The target is dTDP-4-dehydrorhamnose 3,5-epimerase from Bacteroidota.

Target sequence: MKNQPQIIQGNIHEDERGKLFYANEFDLSEVKRYYIIEHPDTLVIRAWQAHKREQKWFQVISGSFLVAVVQPDDWENPSEKLEVREFVLNADENQILHIPGNFANGFKALKKNSRMIVFSDFSLEESSKDNFRFDSKLWFDWN

Starting minibinder: GYDEVIATLSEAIRIAVEDDGNPTASAYFIAALLRLKRSVKKLRAADTPEERQEIRENIQRQLQDIAKKFSEAVASGALSERGLSLVRSLLDSQ

The predicted pose of the binder on its target:
Amino acid sequence: MKNQPQIIQGNIHEDERGKLFYANEFDLSEVKRYYIIEHPDTLVIRAWQAHKREQKWFQVISGSFLVAVVQPDDWENPSEKLEVREFVLNADENQILHIPGNFANGFKALKKNSRMIVFSDFSLEESSKDNFRFDSKLWFDWN
Amino acid sequence: GYDEVIATLSEAIRIAVEDDGNPTASAYFIAALLRLKRSVKKLRAADTPEERQEIRENIQRQLQDIAKKFSEAVASGALSERGLSLVRSLLDSQ
């Protein structure tokens, strides 16, 4: 079975006190690190971050992001014509996008001041040794 | 042309967002609009009649899907009706 990007669907419970966002199917035992990214507008693009082994999970907690993922065929000189999978992540849907190792990712906000949590199974030190970057215009027109 | 189509869809989406419609629904339509823009750019850059025709057919499928999903979102209450008249006008001009 190939390891492919997948959505983990969370749940929302709401009553008079507010909302509880939870995702019991997301096994946090693999996670070593997280950070939160905020984009002030829809013009900021972050692409392409790529990892041969590091896995990431993306969860939008405010607003919306468009996330694109690509599997490089060659990590030194990748093909320009690769399939790009797109995911629209919204805070109000409580979805977590799992991106396995061997993928590149890129993203932009679809609404002002959007925030996204990024979880990783690598420590910062481990991640620094598994970080690859490609030109943001290589596979996708972000505008 | 397709520039007018894109402008009309952009306005319909802007209206839907302004009317306090479902923010999740508007995000999906914003993403669909961006995809449509990319296809139009590919059409303008295409080298052969066969490539252009294939891309035109893809664009028509995208437009039909957008219009159908917009109507469904309005019918379900996920988006307001104000933008729908623009989308219907666009479909009638095709």
């Amino acid at each position: 079975m190939k390891n492919q990007p997948q959505i983990i669907q969370g749940n929302i419970h709401e009553d008079e006190r507010g909302k509880l966002f939870y995702a019991n199917e997301f096994d946090l035992s693999e996670v070593k690190r997280y950070y939160i990214i905020e984009h002030p507008d829809t013009l900021v693009i972050r692409a392409w971050q790529a990892h041969k082994r590091e896995q990431k999970w993306f969860q939008v907690i405010s607003g919306s992001f468009l996330v694109a993922v690509v599997q490089p065929d060659d990590w030194e000189n990748p093909s320009e014509k690769l399939e790009v999978r797109e995911f629209v992540l919204n805070a109000d849907e409580n979805q977590i996008l799992h991106i396995p190792g061997n993928f590149a990712n890129g993203f932009k906000a679809l609404k002002k001041n959007s925030r996204m949590i990024v979880f990783s199974d690598f420590s910062l030190e481990e991640s620094s040794k598994d970080n690859f970057r490609f030109d943001s215009k290589l596979w996708f027109d972000w505008n | 042309g397709y520039d007018e189509v894109i402008a009309t869809l952009s306005e319909a989406i802007r209206i839907a967002v302004e009317d306090d419609g479902n923010p999740t629904a508007s995000a999906y339509f914003i993403a669909a609009l961006l995809r449509l823009k990319r296809s139009v750019k590919k059409l303008r850059a295409a080298d052969t009649p066969e490539e252009r025709q294939e891309i035109r057919e893809n664009i028509q499928r995208q437009l039909q899907d957008i219009a159908k999903k917009f109507s469904e979102a309005v019918a379900s209450g996920a988006l307001s009706e104000r933008g729908l008249s623009l989308v219907r006008s666009l479909l009638d001009s095709q």

All structures and binding changes here are computed predictions, and none has been confirmed by measurement.

## Trial 1

We begin with two binder edits, I to L at position 30 and R to Y at position 38. I30 grazes target L110, while R38 forms a salt bridge with target E86 and rests against F140 and D141. Together, the edits yield a looser predicted binder, with no reliable placement on the target. Losing arginine's positive charge is a plausible cause. The starting sequence remains our working design.

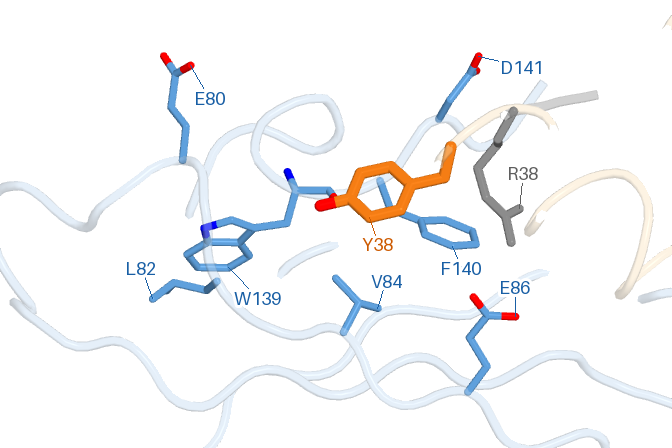
R to Y at position 38, with the old side chain gray, the new one orange, and target residues, including E86, F140 and D141, blue. Only one of the repeated predictions is pictured each time, with dashes for its possible hydrogen bonds; some don't hold up in repeat predictions, and the text doesn't count them.

## Trial 2

Next come Y to F at position 28 and L to I at position 34. Y28 lies against target V88 and E93, hydrogen-bonding to the latter; L34 brushes target L66, K108, L110 and N143. The predicted direction for binding is downward, and the new contacts are uncertain. Phenylalanine lacks tyrosine's hydroxyl, which may matter, though either edit could be responsible.

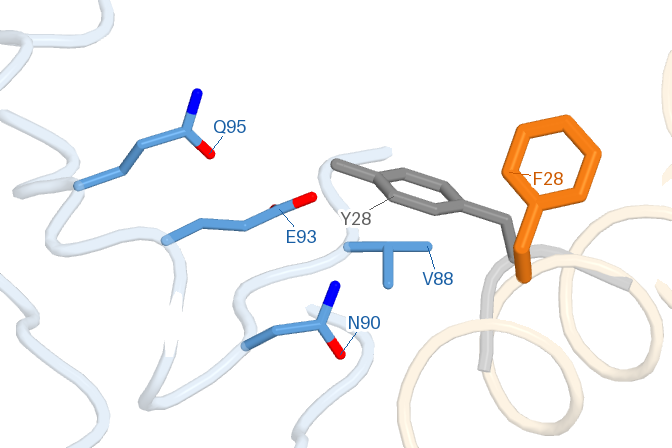
Y to F at position 28, near target V88 and E93.

## Trial 3

Now take L to E at position 34, that lightly touching leucine, and R to N at position 35, whose arginine pairs with target E86. The modelled interaction suffers, and no dependable arrangement emerges. Removing a positive charge and adding a negative one probably suits this acidic neighbor poorly.

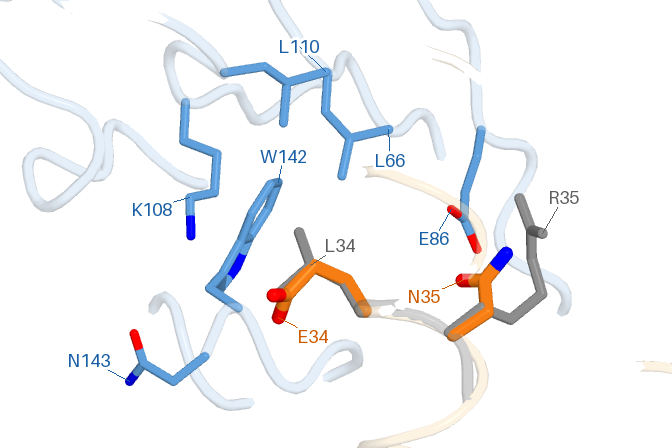
L to E at position 34 and R to N at position 35, overlaid on the earlier pose near target E86 and K108.

## Trial 4

Here A to M at position 31 joins R to Y at position 38. A31 just reaches target V88, and R38 pairs with target E86. After these edits, predicted affinity is lower, and the geometry is unresolved. Methionine might crowd the interface, but the lost charge could be explanation enough.

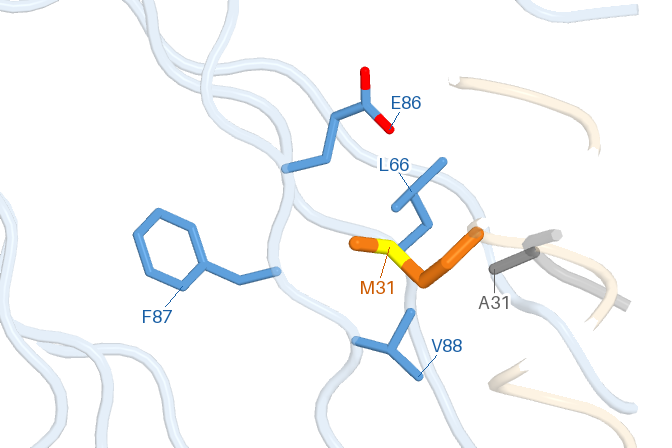
A to M at position 31, near target L66 and V88.

## Trial 5

We try P to Y at position 23 and Y to I at position 28. The backbone of P23 hydrogen-bonds to target K111, and Y28 covers target V88 and E93. The pair yields a binder expected to hold more loosely, in an uncertain position. Isoleucine offers neither ring nor hydroxyl, and replacing proline may alter the start of the binder's second helix.

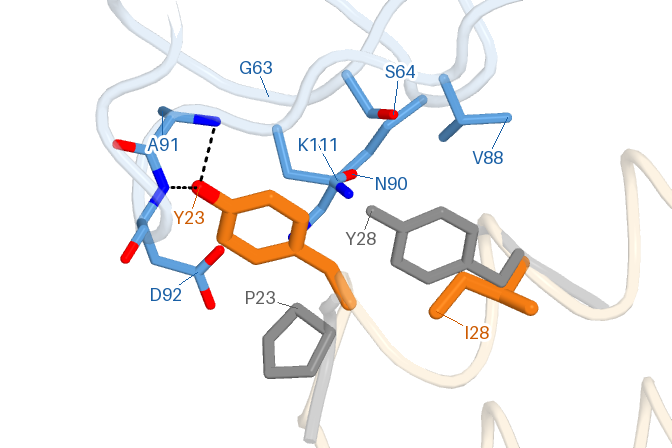
P to Y at position 23 and Y to I at position 28, near target V88 and K111.

## Trial 6

Y to I at position 28 returns, alongside T to Y at position 24, where threonine nestles against target N90 and E93. Computed binding moves downward. Without a trustworthy structure, we can only suspect a poor fit at 24, the missing tyrosine at 28, or both.

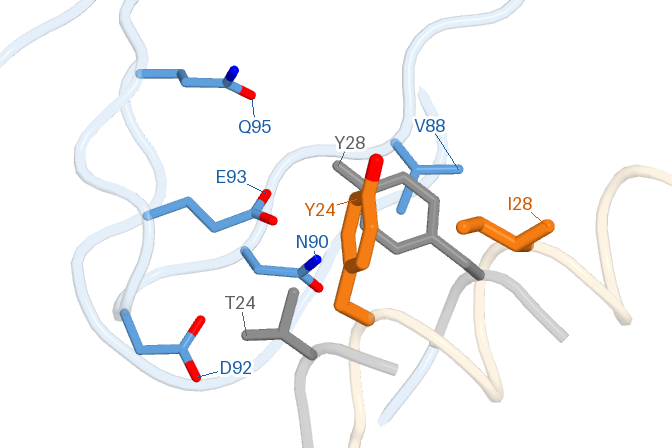
T to Y at position 24 and Y to I at position 28, near target V88, N90 and E93.

## Trial 7

The same threonine beside target N90 and E93 now changes alone: T to R at position 24. The predicted interaction suffers, leaving the binder's placement unclear. Nearby acidic residues might seem to invite arginine, but this spot apparently prefers compact threonine.

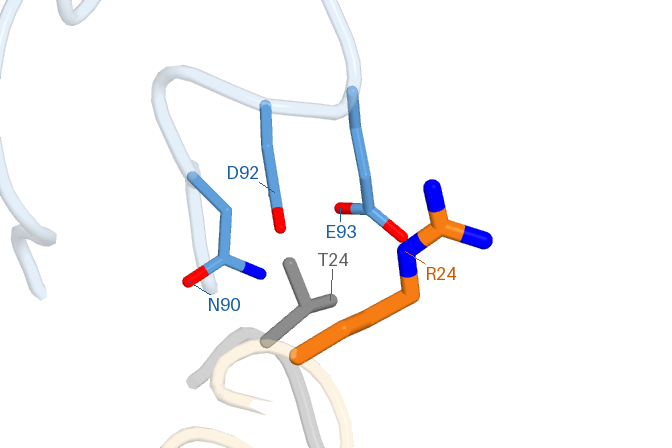
T to R at position 24, near target N90, D92 and E93.

## Trial 8

Consider R to N at position 35 and R to H at position 38. Both arginines form salt bridges with target E86. After the edits, modelled affinity is lower, and no clear complex appears. Asparagine is neutral and histidine mostly so, which probably leaves E86 without a charged partner.

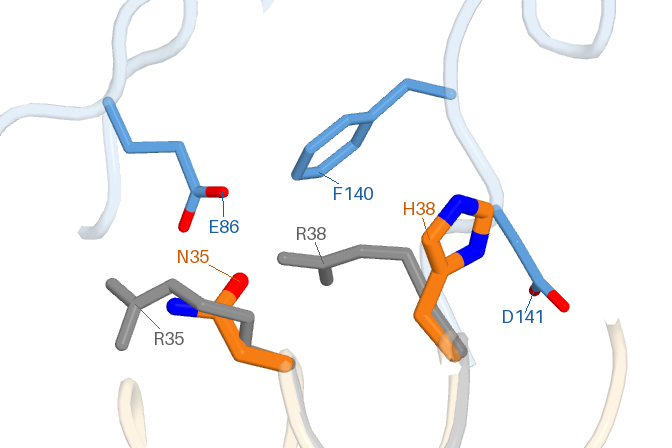
R to N at position 35 and R to H at position 38, overlaid on the earlier pose near target E86, F140 and D141.

## Trial 9

We combine P to Y at position 23 with K to H at position 41. P23 bonds to target K111, while K41 touches target D141 and pairs with its charge. This yields a looser predicted binder whose contacts cannot be assigned. Giving up lysine's salt bridge may contribute.

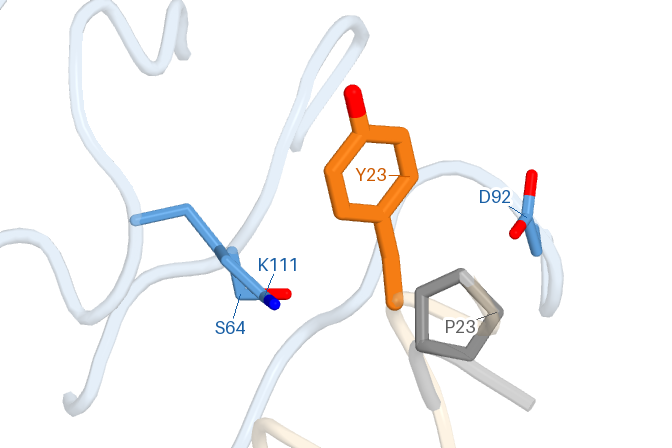
P to Y at position 23, near target S64, D92 and K111.

## Trial 10

Next are F to A at position 29 and N to D at position 58. Neither original residue touches the target consistently. The predicted direction is upward, and both edits enter the working design. The new residues make no lasting contact either, and binder S26 loses its hydrogen bond to target K111. The contacts don't explain this gain.

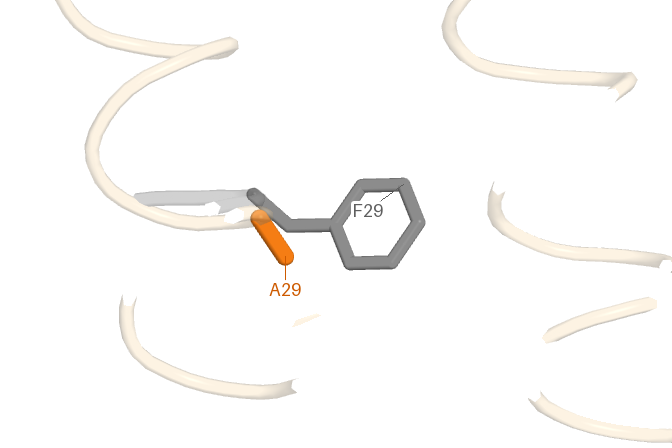
F to A at position 29, with no target residue close enough to draw.

## Trial 11

In the third helix, we make K to E at position 68 and K to R at position 69, replacing lysines with no stable target contact. The modelled interaction benefits greatly, so we keep both edits.

Neither new side chain engages the target. Elsewhere, however, the backbones of binder A16 and V17 gain hydrogen bonds to target K111, and V17 settles against target T42. Binder K41 loses its packing against target D141 but keeps the salt bridge. Perhaps the edits shift how the helices sit, bringing the first helix closer.

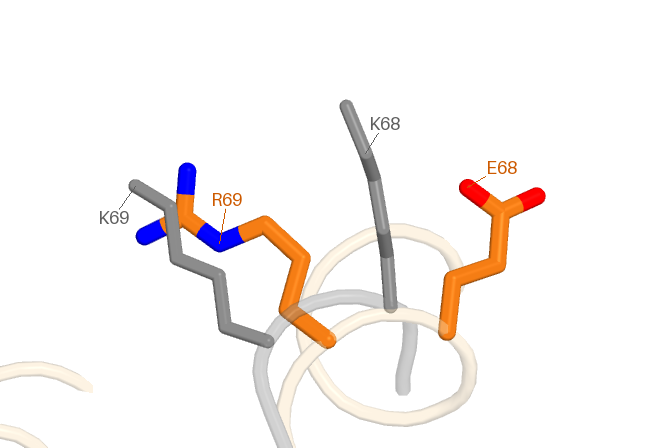
K to E at position 68 and K to R at position 69, with no target residue nearby.

## Trial 12

Now come Y to N at position 28 and R to N at position 35. Y28 meets target V88 and E93, and R35 pairs with target E86. Afterward, predicted affinity is far lower, with no credible docking. Two short, neutral side chains probably cannot replace the ring's packing and the arginine's charge.

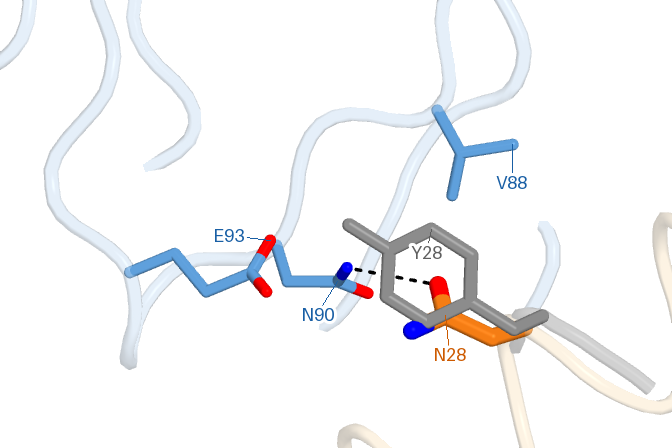
Y to N at position 28, near target V88, N90 and E93.

## Trial 13

Take V to W at position 17 and K to R at position 41. V17 contacts target T42 and K111; K41 bonds to target D141 and the backbone of N143. These edits yield a much looser predicted binder.

R41 preserves both bonds, but W17 has no lasting contact. Binder A16 and D19 lose their backbone bonds to target K111, and binder I30 loses its packing against target L110. Tryptophan's bulk is the likelier culprit, though it isn't tested alone.

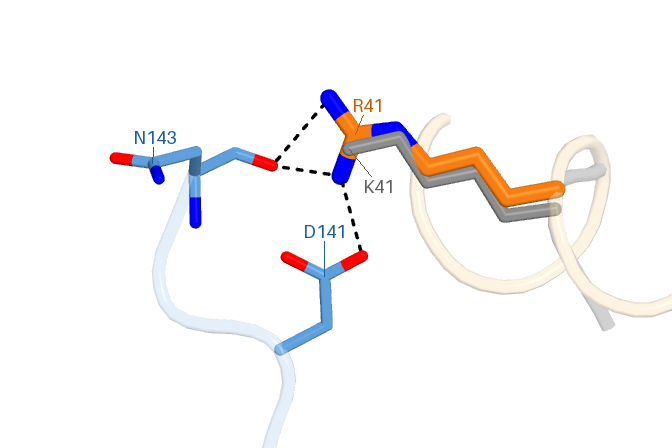
K to R at position 41, near target D141 and N143.

## Trial 14

We pair D to A at position 19 with P to Y at position 23. D19, in a loop, bonds through its backbone to target K111; P23 now only skims target S64, N90 and K111. Computed binding moves sharply downward.

Y23 leans on target K111, but binder positions 16, 17 and 19 all lose their bonds to that lysine, and V17 leaves target T42. One new contact seems a poor trade for that network.

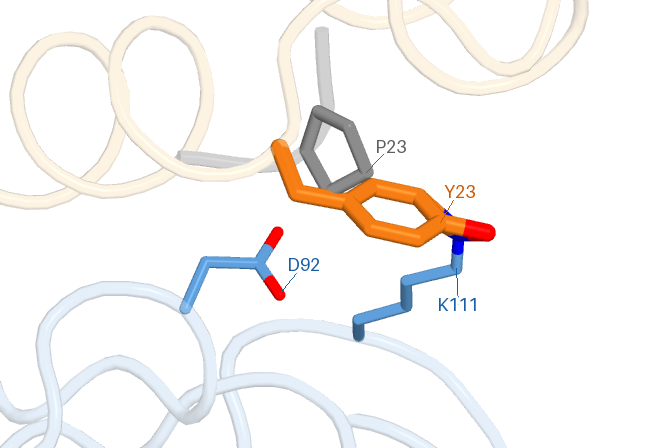
P to Y at position 23, near target D92 and K111.

## Trial 15

Q to R at position 53 changes a third-helix residue with no regular target partner. The predicted interaction is essentially unaffected, and the working design keeps its glutamine. Arginine finds no partner either. Binder S26 regains its bond to target K111, apparently too little to matter here.

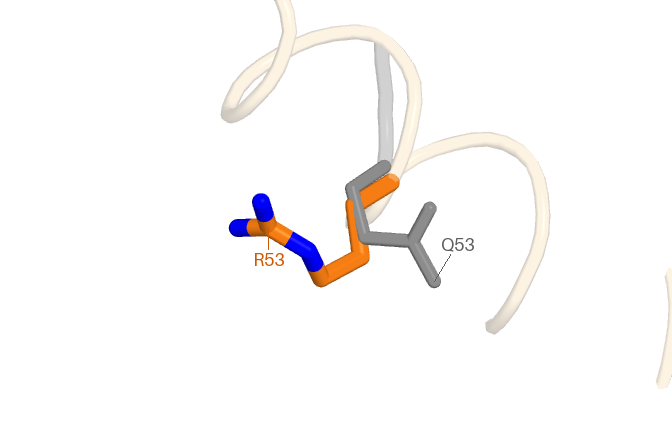
Q to R at position 53, with no target residue nearby.

## Trial 16

Next we make T to G at position 24 and Y to R at position 28. T24 touches target N90 and E93 and now hydrogen-bonds to D92; Y28 still meets target V88 and E93. After these edits, expected affinity is far lower.

R28 forms a salt bridge with target E93, but G24 makes only glancing contact. Target K111 gains a bond to binder S26 while losing those to binder A16, V17 and D19. The new charge pair apparently cannot offset the lost packing and bonds.

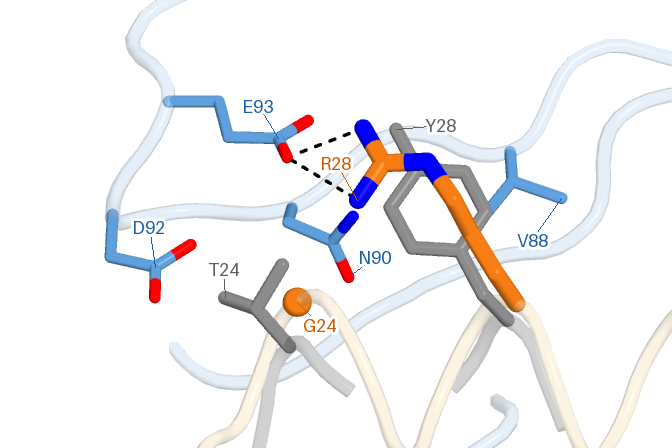
T to G at position 24 and Y to R at position 28, near target V88, N90, D92 and E93.

## Trial 17

Consider I to V at position 30 and R to D at position 38. I30 sits against target L110, and R38 engages target E86, F140 and D141. The result is a much looser modelled binder with no settled placement. Aspartate probably repels the target's acids, while valine may fall short of L110.

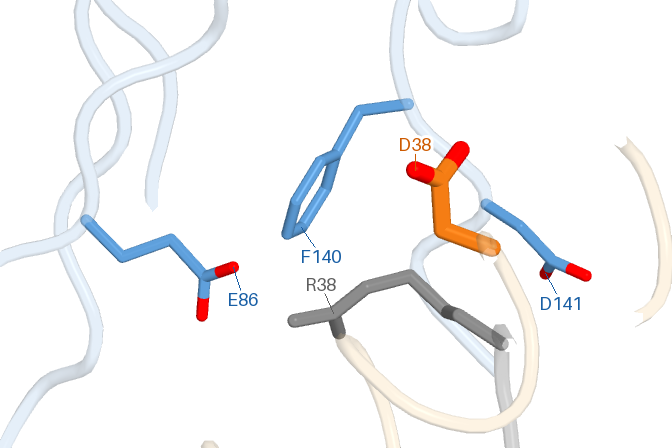
R to D at position 38, overlaid on the earlier pose near target E86, F140 and D141.

## Trial 18

We try R to M at position 38 and K to S at position 41, replacing the salt-bridge partners of target E86 and D141. Predicted binding heads steeply downward, and the new contacts are indeterminate. Methionine retains much of arginine's length, which suggests that charge matters, though the two edits cannot be separated.

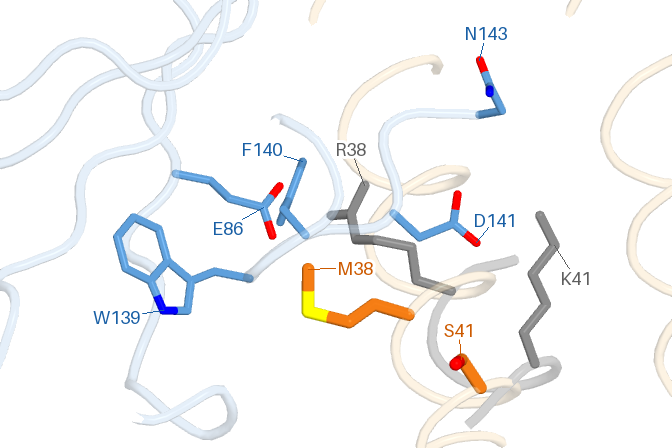
R to M at position 38 and K to S at position 41, overlaid on the earlier pose near target E86, D141 and N143.

## Trial 19

I to S at position 66 replaces a third-helix isoleucine that has no persistent target contact. The modelled interaction benefits, and serine joins the working design. It also stays off the target, while binder S26 recovers its bond to target K111. That bond brings no clear gain in trial 15, so the contacts leave this improvement unexplained.

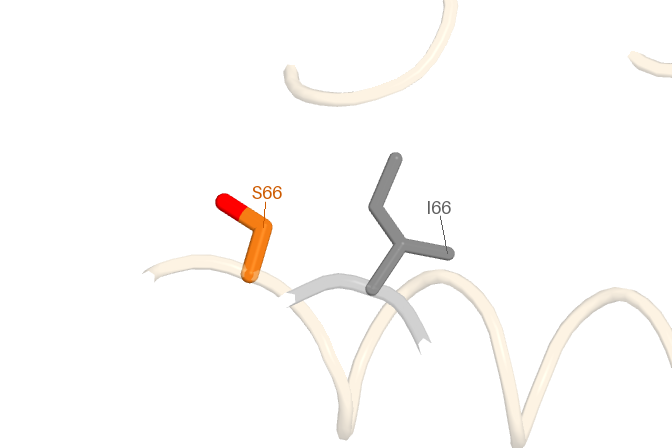
I to S at position 66, with no target residue nearby.

## The design and its target

The best design carries F to A at position 29, N to D at position 58, I to S at position 66, K to E at position 68 and K to R at position 69. Its interface is confidently modelled, and its predicted binding is far better than at the start.

Final sequence: GYDEVIATLSEAIRIAVEDDGNPTASAYAIAALLRLKRSVKKLRAADTPEERQEIREDIQRQLQDSAERFSEAVASGALSERGLSLVRSLLDSQ

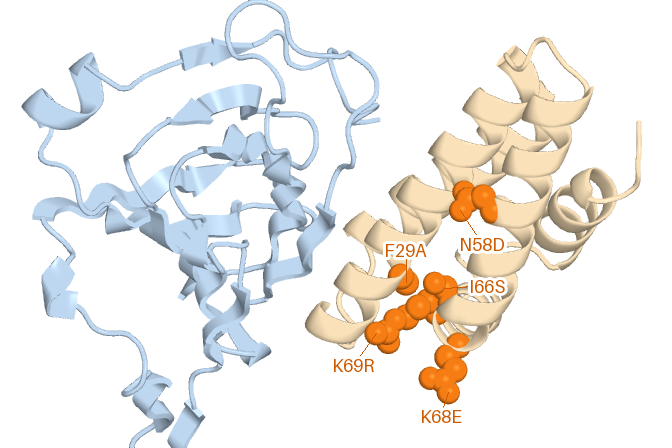
The final complex, with the target pale blue, the binder pale orange, and side chains that differ from the start as orange spheres.

So what does this target want? Along the binder's second helix, the predictions favor long, positive side chains: R35 and R38 for target E86, and K41 for target D141. They favor compact T24 against target N90 and E93, the ring and hydroxyl of Y28 at target V88 and E93, and hydrophobic A27 and I30 against target L110. Most of these preferences rest on paired edits or contacts alone.

They also favor keeping the binder's backbone at 16, 17 and 19 within reach of target K111, with a modest hydrophobic side chain at 17 for target T42. Binder E18 adds a salt bridge to target K112, and binder K37 bonds to the backbone of target N143.

The predictions argue against neutralizing or reversing the charges at 35, 38 and 41, replacing Y28, or adding bulk at 17, 23 or 24. They favor preserving this face and exploring positions outside it, where every retained edit lies.